# Editing a minibinder against a bacterial thioesterase domain

The target is a bacterial thioesterase domain-containing protein.

Target sequence: MSTPSSSRLASRAPDSHDRAVPFSISYPTRHTDTFTDTGFVHAGVLLALTELAYAAFEEHCGVSKPDHVVAVQRETRAVYHAPLPWRDGATIEVTTTSADDRGFEQEFSVRSTARGTPVATFVHSWAWLDTVSGRGVPLPPDVQYLLQRGGPPS

Starting binder: MKFIFEQSSKNEELLEKAKEALEKALKDVKEEFKEAGLKYKITLDKSKDKDGESILTVEFKMPIPNKELMMKLAEVVYRTLLRYLFR

Predicted complex (target, then binder):
Amino acid sequence: MSTPSSSRLASRAPDSHDRAVPFSISYPTRHTDTFTDTGFVHAGVLLALTELAYAAFEEHCGVSKPDHVVAVQRETRAVYHAPLPWRDGATIEVTTTSADDRGFEQEFSVRSTARGTPVATFVHSWAWLDTVSGRGVPLPPDVQYLLQRGGPPS
Amino acid sequence: MKFIFEQSSKNEELLEKAKEALEKALKDVKEEFKEAGLKYKITLDKSKDKDGESILTVEFKMPIPNKELMMKLAEVVYRTLLRYLFR
Repeated sequence: MSTPSSSRLASRAPDSHDRAVPFSISYPTRHTDTFTDTGFVHAGVLLALTELAYAAFEEHCGVSKPDHVVAVQRETRAVYHAPLPWRDGATIEVTTTSADDRGFEQEFSVRSTARGTPVATFVHSWAWLDTVSGRGVPLPPDVQYLLQRGGPPS
Repeated sequence: MKFIFEQSSKNEELLEKAKEALEKALKDVKEEFKEAGLKYKITLDKSKDKDGESILTVEFKMPIPNKELMMKLAEVVYRTLLRYLFR
């Protein structure tokens, strides 16, 4: 990518298109999302919210999988930063941190909707699998692009 | 399939207590889910970084993804963090 010929030092925005716009969803957490007397949303719900966020993100990106292809999870990493009172609600930001022909990796930043404070960070590593052959499927270049952009082509 | 939790803290004593609590709790979970093939390793890295923080890591391996087990493991780790690190 070539640099612009002028005024780079004066720019308040990225030099090229703002192509990696963050994507997020909000979920109105409920008392029934807690299993304890603490009033805090339990860890299983926080993990499940990343699955909901991924589904919404994939649809937003316009990614289409062939009929026999599914995304499978190879690894999940989690950091819990603070408990989430159920009245706060959860906001989950999704960012694709890498993608290549072997798979992709995404960070899910969970924060309190009411307070904006960090609750948990999840990193999921995925691969595409052909359900008929049981073998990995290379990620097409256009899928790699869409996931990393975080939205449909401009 | 790997499932990994990482937590850092300046309070090394609390991390050590959390590690001991996790060891006890996970022994029971491993017995409950022994046919699922769960393996785990808990590591406390005391070689403090520039911020004076130690790192507690819990790594779980299972041959086949098992959502019930993953949610149980998340619950066990989270309850330990609540007791020792989120106060």

All structures and binding changes described here are computational predictions, not experimental observations.

## Trial 1

Could the binder edit F3W weaken the interaction with the target?

Yes, it likely weakens it greatly. F3, on the binder's first strand, rests against target T76. Tryptophan also reaches target L47, and binder K2 gains a salt bridge to target E75. These added contacts do not explain the loss, though the larger ring may fit poorly. The starting design stays.

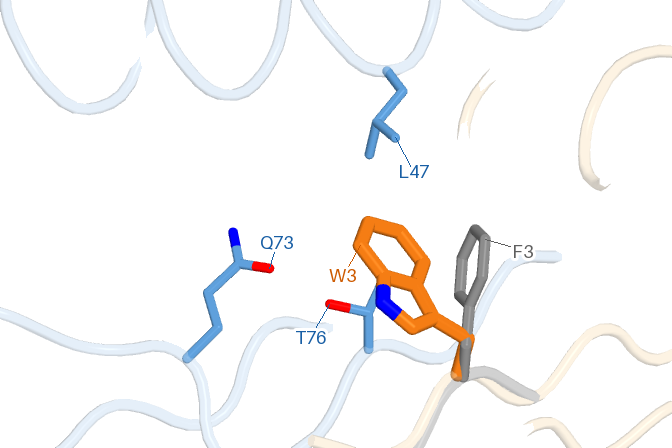
F3W near target L47, Q73 and T76, with the old side chain gray, the new one orange and target residues blue. The close-ups each come from a single predicted structure, whose polar contacts are dashed; only those that persist from model to model count as bonds in the text.

## Trial 2

What verdict would you give I4Y+A74I?

Unfavourable; predicted binding goes down. Binder Y4 keeps isoleucine's contacts with target E75 and R77 and its backbone hydrogen bonds. On the binder's second helix, I74 meets target A43 as alanine does. Added bulk at either site may be responsible, and both edits are dropped.

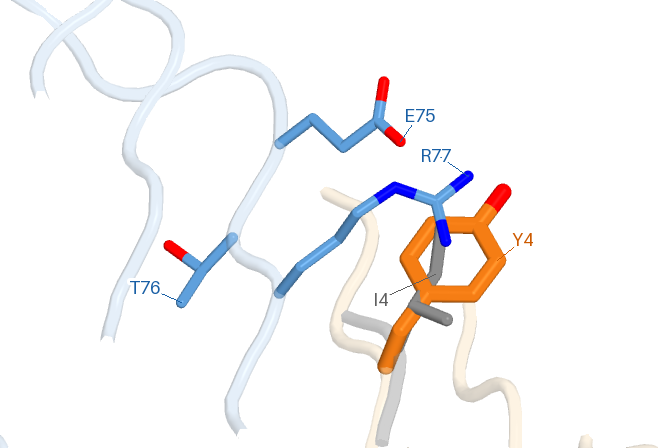
I4Y beside target E75, T76 and R77.

## Trial 3

Does I4V+Y78E hurt or help binding?

It is predicted to hurt. The shorter binder V4 retains target R77 but loses target E75, which gains a salt bridge to binder K2. Binder E78 gives up tyrosine's packing against target Y80 and hydrogen-bonds to the target's A43 backbone. Either loss of packing could matter, and neither edit is kept.

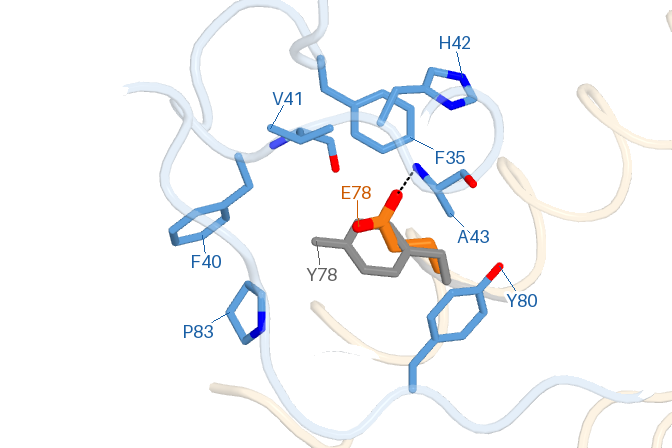
Y78E near target F35, A43 and Y80.

## Trial 4

Could K2R+E75D weaken the interaction?

Unlikely; it should strengthen it. Binder R2 keeps the backbone pairing and adds a salt bridge to target E75, despite lying near the positive target R77. The binder's own E75 only grazes target A43, whereas D75 contacts target F35 and H42 and hydrogen-bonds to the backbone of A43 and G44. A short carboxylate plausibly suits these backbone groups at the start of a helix. Both edits carry forward.

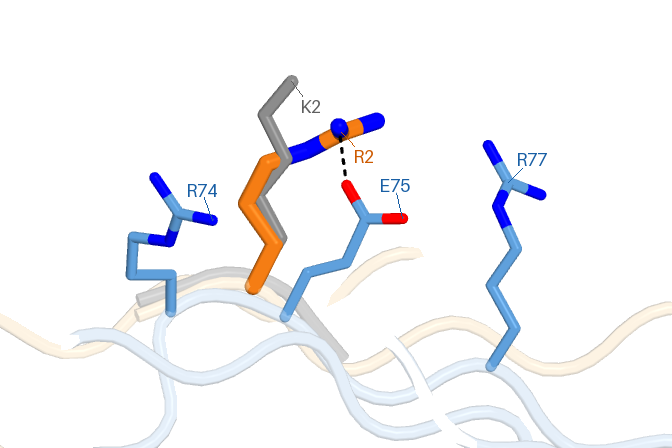
K2R beside target R74, E75 and R77.

## Trial 5

How would you judge Y78E alone?

Neutral; predicted binding is about level with the best design so far. Binder E78 loses tyrosine's contact with target F35 but still touches A43 and Y80, and a hydrogen bond to the target's A43 backbone may compensate. This hints that I4V is the liability in trial 3, although the background differs. Tyrosine stays.

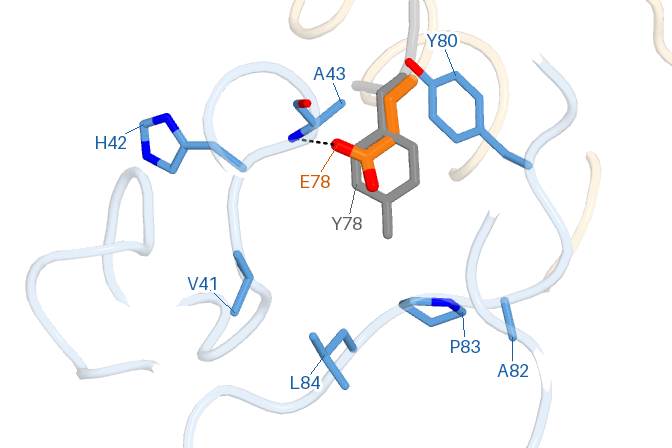
Y78E near target H42, A43 and Y80.

## Trial 6

Would you say M1F hurts or helps?

It hurts modelled binding. Binder M1 lies against target Q73 and R74, and phenylalanine extends this to E75 and T76. The wider contact does not explain the decline; perhaps a flexible chain suits this polar stretch better than a rigid ring. Methionine stays.

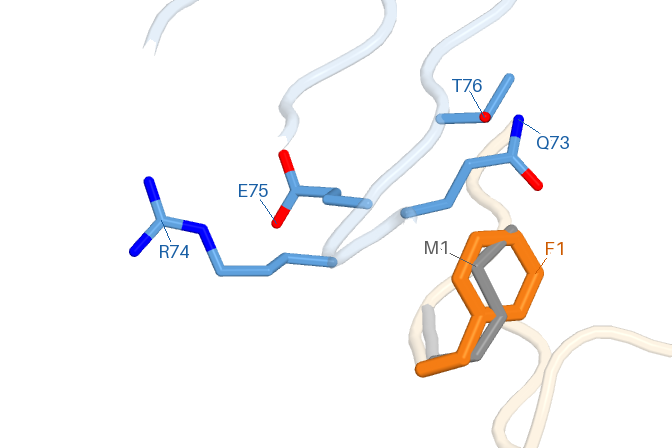
M1F along target Q73, R74, E75 and T76.

## Trial 7

Could R2K+F3L loosen the binder's hold?

Unlikely; it should stay similar. Binder K2 loses arginine's salt bridge to target E75, and binder L3 keeps target T76 but loses L47. The bridge from binder R79 to target D37 also disappears. Backbone pairing at binder position 2 survives and may matter more than these contacts. Neither edit is adopted.

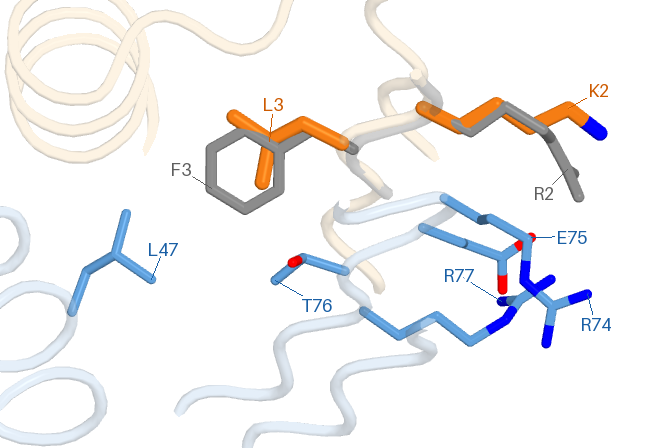
R2K+F3L near target L47, E75 and T76.

## Trial 8

What is your verdict on A74S+R79E?

Favourable; computed binding rises. Binder S74 stays against target A43, as alanine does. Binder E79 still touches target F35 but loses arginine's salt bridge to D37, while binder D75 slips off target F35. The contacts offer no clear reason for the gain, and neither edit can take sole credit. Both join the best design so far.

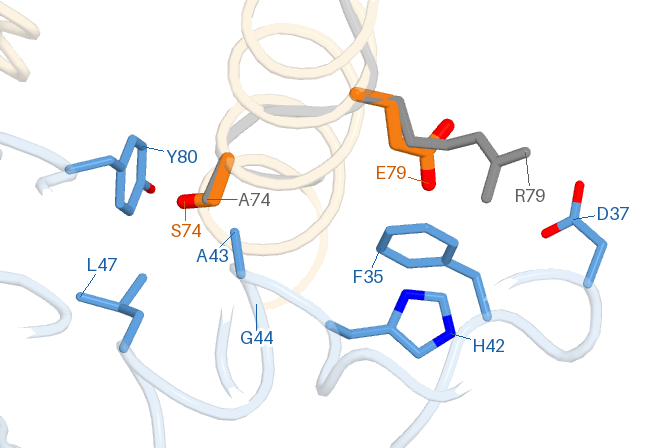
A74S+R79E near target F35, D37 and A43.

## Trial 9

Does M71H help or hurt the interaction?

It is expected to hurt. Binder M71 lies on target G44. Histidine also reaches target L47, while binder F86 loses target P83. Glycine leaves a helix backbone exposed, and flexible, nonpolar methionine may cover it better than a polar ring. Methionine remains.

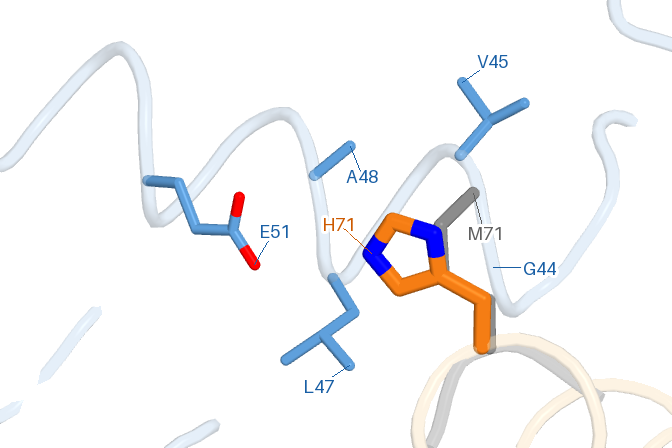
M71H beside target G44, L47 and A48.

## Trial 10

Might F5Y weaken binding?

Yes, that is the prediction. Binder F5 touches target A78 and Y80, but tyrosine keeps only Y80, and binder D75 loses its hydrogen bond to target H42. The added hydroxyl may displace the ring from a nonpolar spot. The edit is discarded.

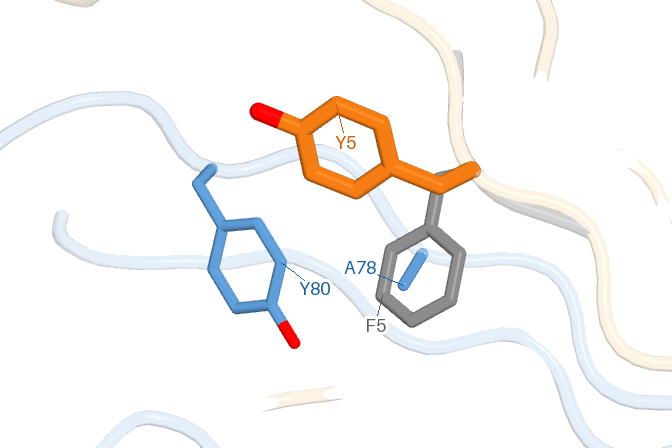
F5Y beside target A78 and Y80.

## Trial 11

How would you rate F3L+Y78V?

Neutral; modelled binding is essentially flat. Binder L3 loses target L47 but holds T76, and binder V78 loses target P83 but holds A43 and Y80. Smaller hydrophobic side chains apparently preserve enough packing. The best design so far is unchanged.

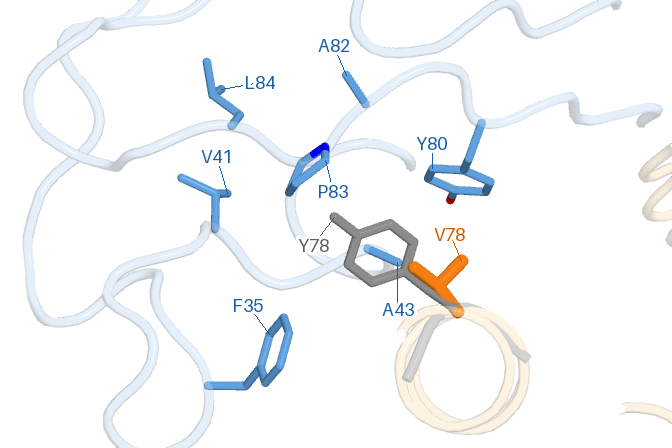
Y78V near target A43, Y80 and P83.

## Trial 12

Does L82M hurt or help?

Neither, by the prediction. At binder position 82, leucine and methionine both nestle against target F40 and P83, suggesting that this patch accepts either medium-sized hydrophobic chain. Binder Q7 gains a hydrogen bond to the target's Y80 backbone without evident benefit. Leucine stays.

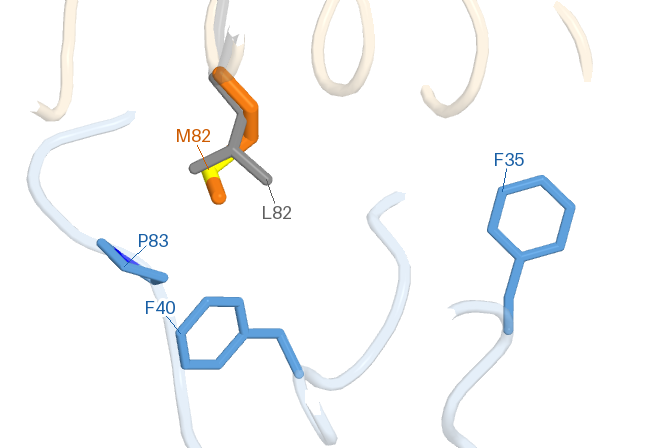
L82M beside target F35, F40 and P83.

## Trial 13

Could M1F+F86L weaken the interaction?

Yes, it is predicted to. Binder F1 again spreads onto target E75 and T76. Binder L86 only skims target Y80, H81 and P83, which phenylalanine covers, and binder D75 loses its hydrogen bond to target H42. M1F is already unfavourable alone, so the cost of F86L is uncertain. Both are dropped.

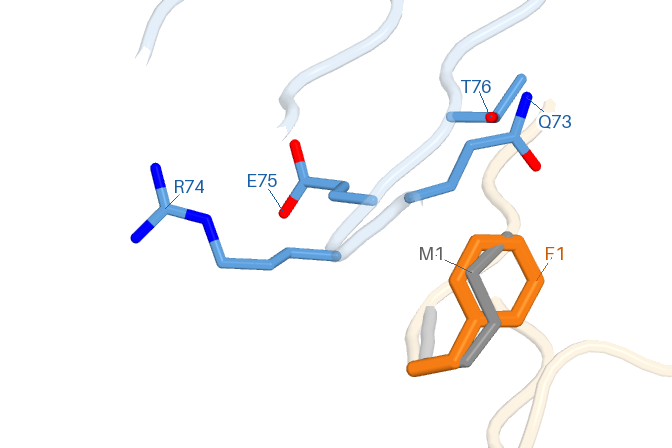
M1F beside target Q73 through T76.

## Trial 14

What verdict would you give S74Y+D75T?

Very unfavourable; predicted binding falls sharply. Binder Y74 meets target L47 instead of A43. Binder T75 still touches target H42 but loses aspartate's hydrogen bonds to it and to the A43 and G44 backbone. Binder M1 and K67 also lose some packing. Crowding and broken hydrogen bonds may both contribute, and neither edit is kept.

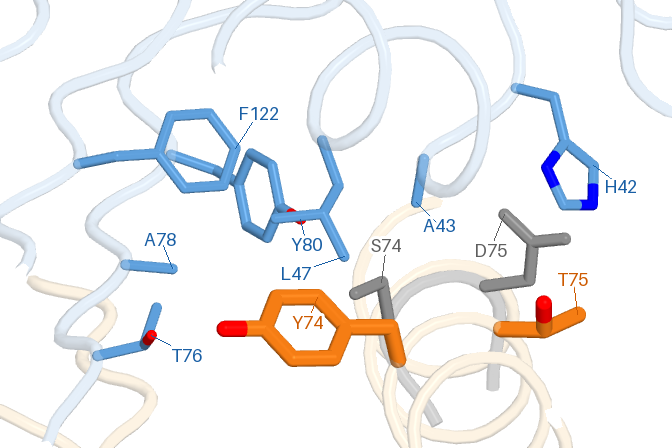
S74Y+D75T near target H42, A43 and L47.

## Trial 15

Would M71N hurt or help binding?

It should hurt, according to the model. Binder N71 still meets target G44, but binder M1 loses target R74 and binder D75 loses packing against target H42, even as binder L81 gains target Y80. As with histidine, a polar side chain may cover the target helix poorly. Methionine stays.

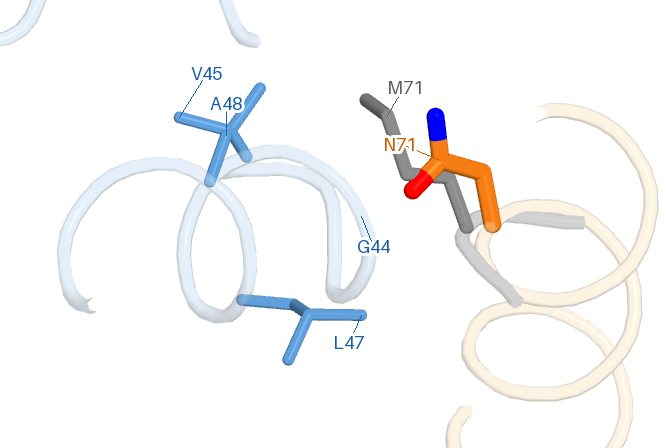
M71N near target G44, V45, L47 and A48.

## Trial 16

Could R2K+M71G weaken the binder's grip?

Yes, a weaker grip is expected. Binder K2 gives up the salt bridge to target E75, and binder G71, lacking a side chain, hardly reaches target G44. Since R2K is tolerated alongside F3L, losing methionine is the likelier cause, though it is not isolated here. Both edits are set aside.

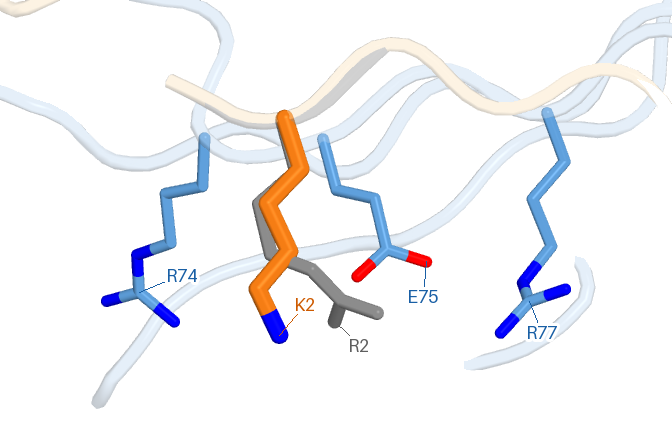
R2K beside target R74, E75 and R77.

## Trial 17

How would you judge E6I+S74L?

Strongly unfavourable; computed binding drops steeply. Binder I6 keeps its backbone hydrogen bond to target A78 but cannot form glutamate's salt bridge with R77. Binder L74 trades target A43 for L47, as tyrosine does. Lost charge pairing, excess bulk or both could be responsible. Neither edit carries forward.

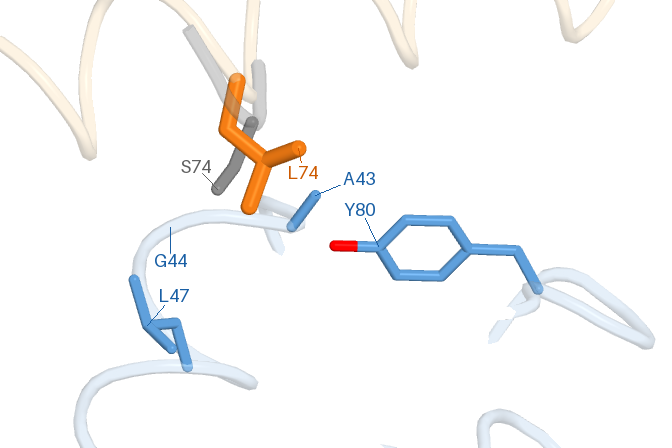
S74L near target A43, G44, L47 and Y80.

## Trial 18

Does Y78F hurt or help?

It helps predicted binding. Binder F78 keeps tyrosine's contacts with target A43, Y80 and P83 and adds F35. Removing the hydroxyl probably lets the ring settle better into this largely nonpolar patch. The edit is kept.

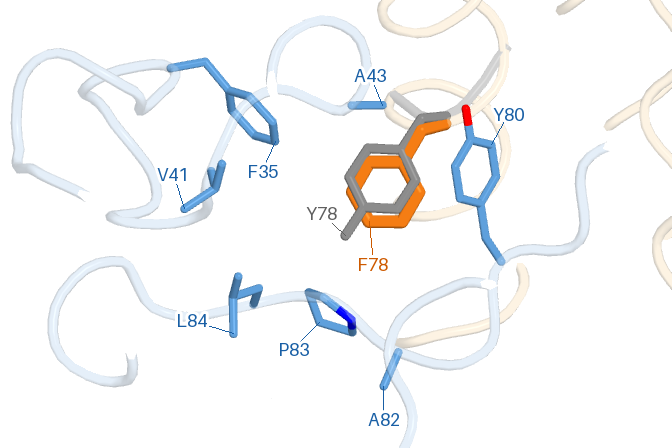
Y78F among target F35, A43, Y80 and P83.

## The final design and what the target favours

The best design overall carries K2R+A74S+E75D+Y78F+R79E and is predicted to bind far better than the start, with a confidently modelled interface.

Final binder: MRFIFEQSSKNEELLEKAKEALEKALKDVKEEFKEAGLKYKITLDKSKDKDGESILTVEFKMPIPNKELMMKLSDVVFETLLRYLFR

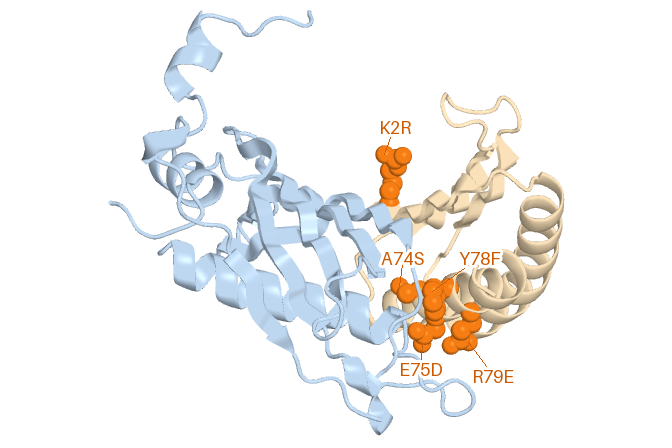
The final complex, with the target pale blue, the binder pale orange and side chains that differ from the start as orange spheres.

The predictions favour a binder strand whose positions 2, 4 and 6 pair with the backbone of target R74, T76 and A78. Binder R2 and E6 complement target E75 and R77, while binder M1, F3, I4 and F5 supply packing.

On the binder's helix, they favour M71 over target G44, a small residue at 74 against target A43, and D75 hydrogen-bonding to target H42, A43 and G44. Binder position 78 tolerates variety but does best with phenylalanine, and 82 accepts leucine or methionine against target F40 and P83.

In the binder, they disfavour phenylalanine at 1, tryptophan at 3, tyrosine at 5 and polar replacements at 71. Bulk at 74 also looks risky, although it appears only in paired edits. Touching more of this target does not by itself improve predicted binding.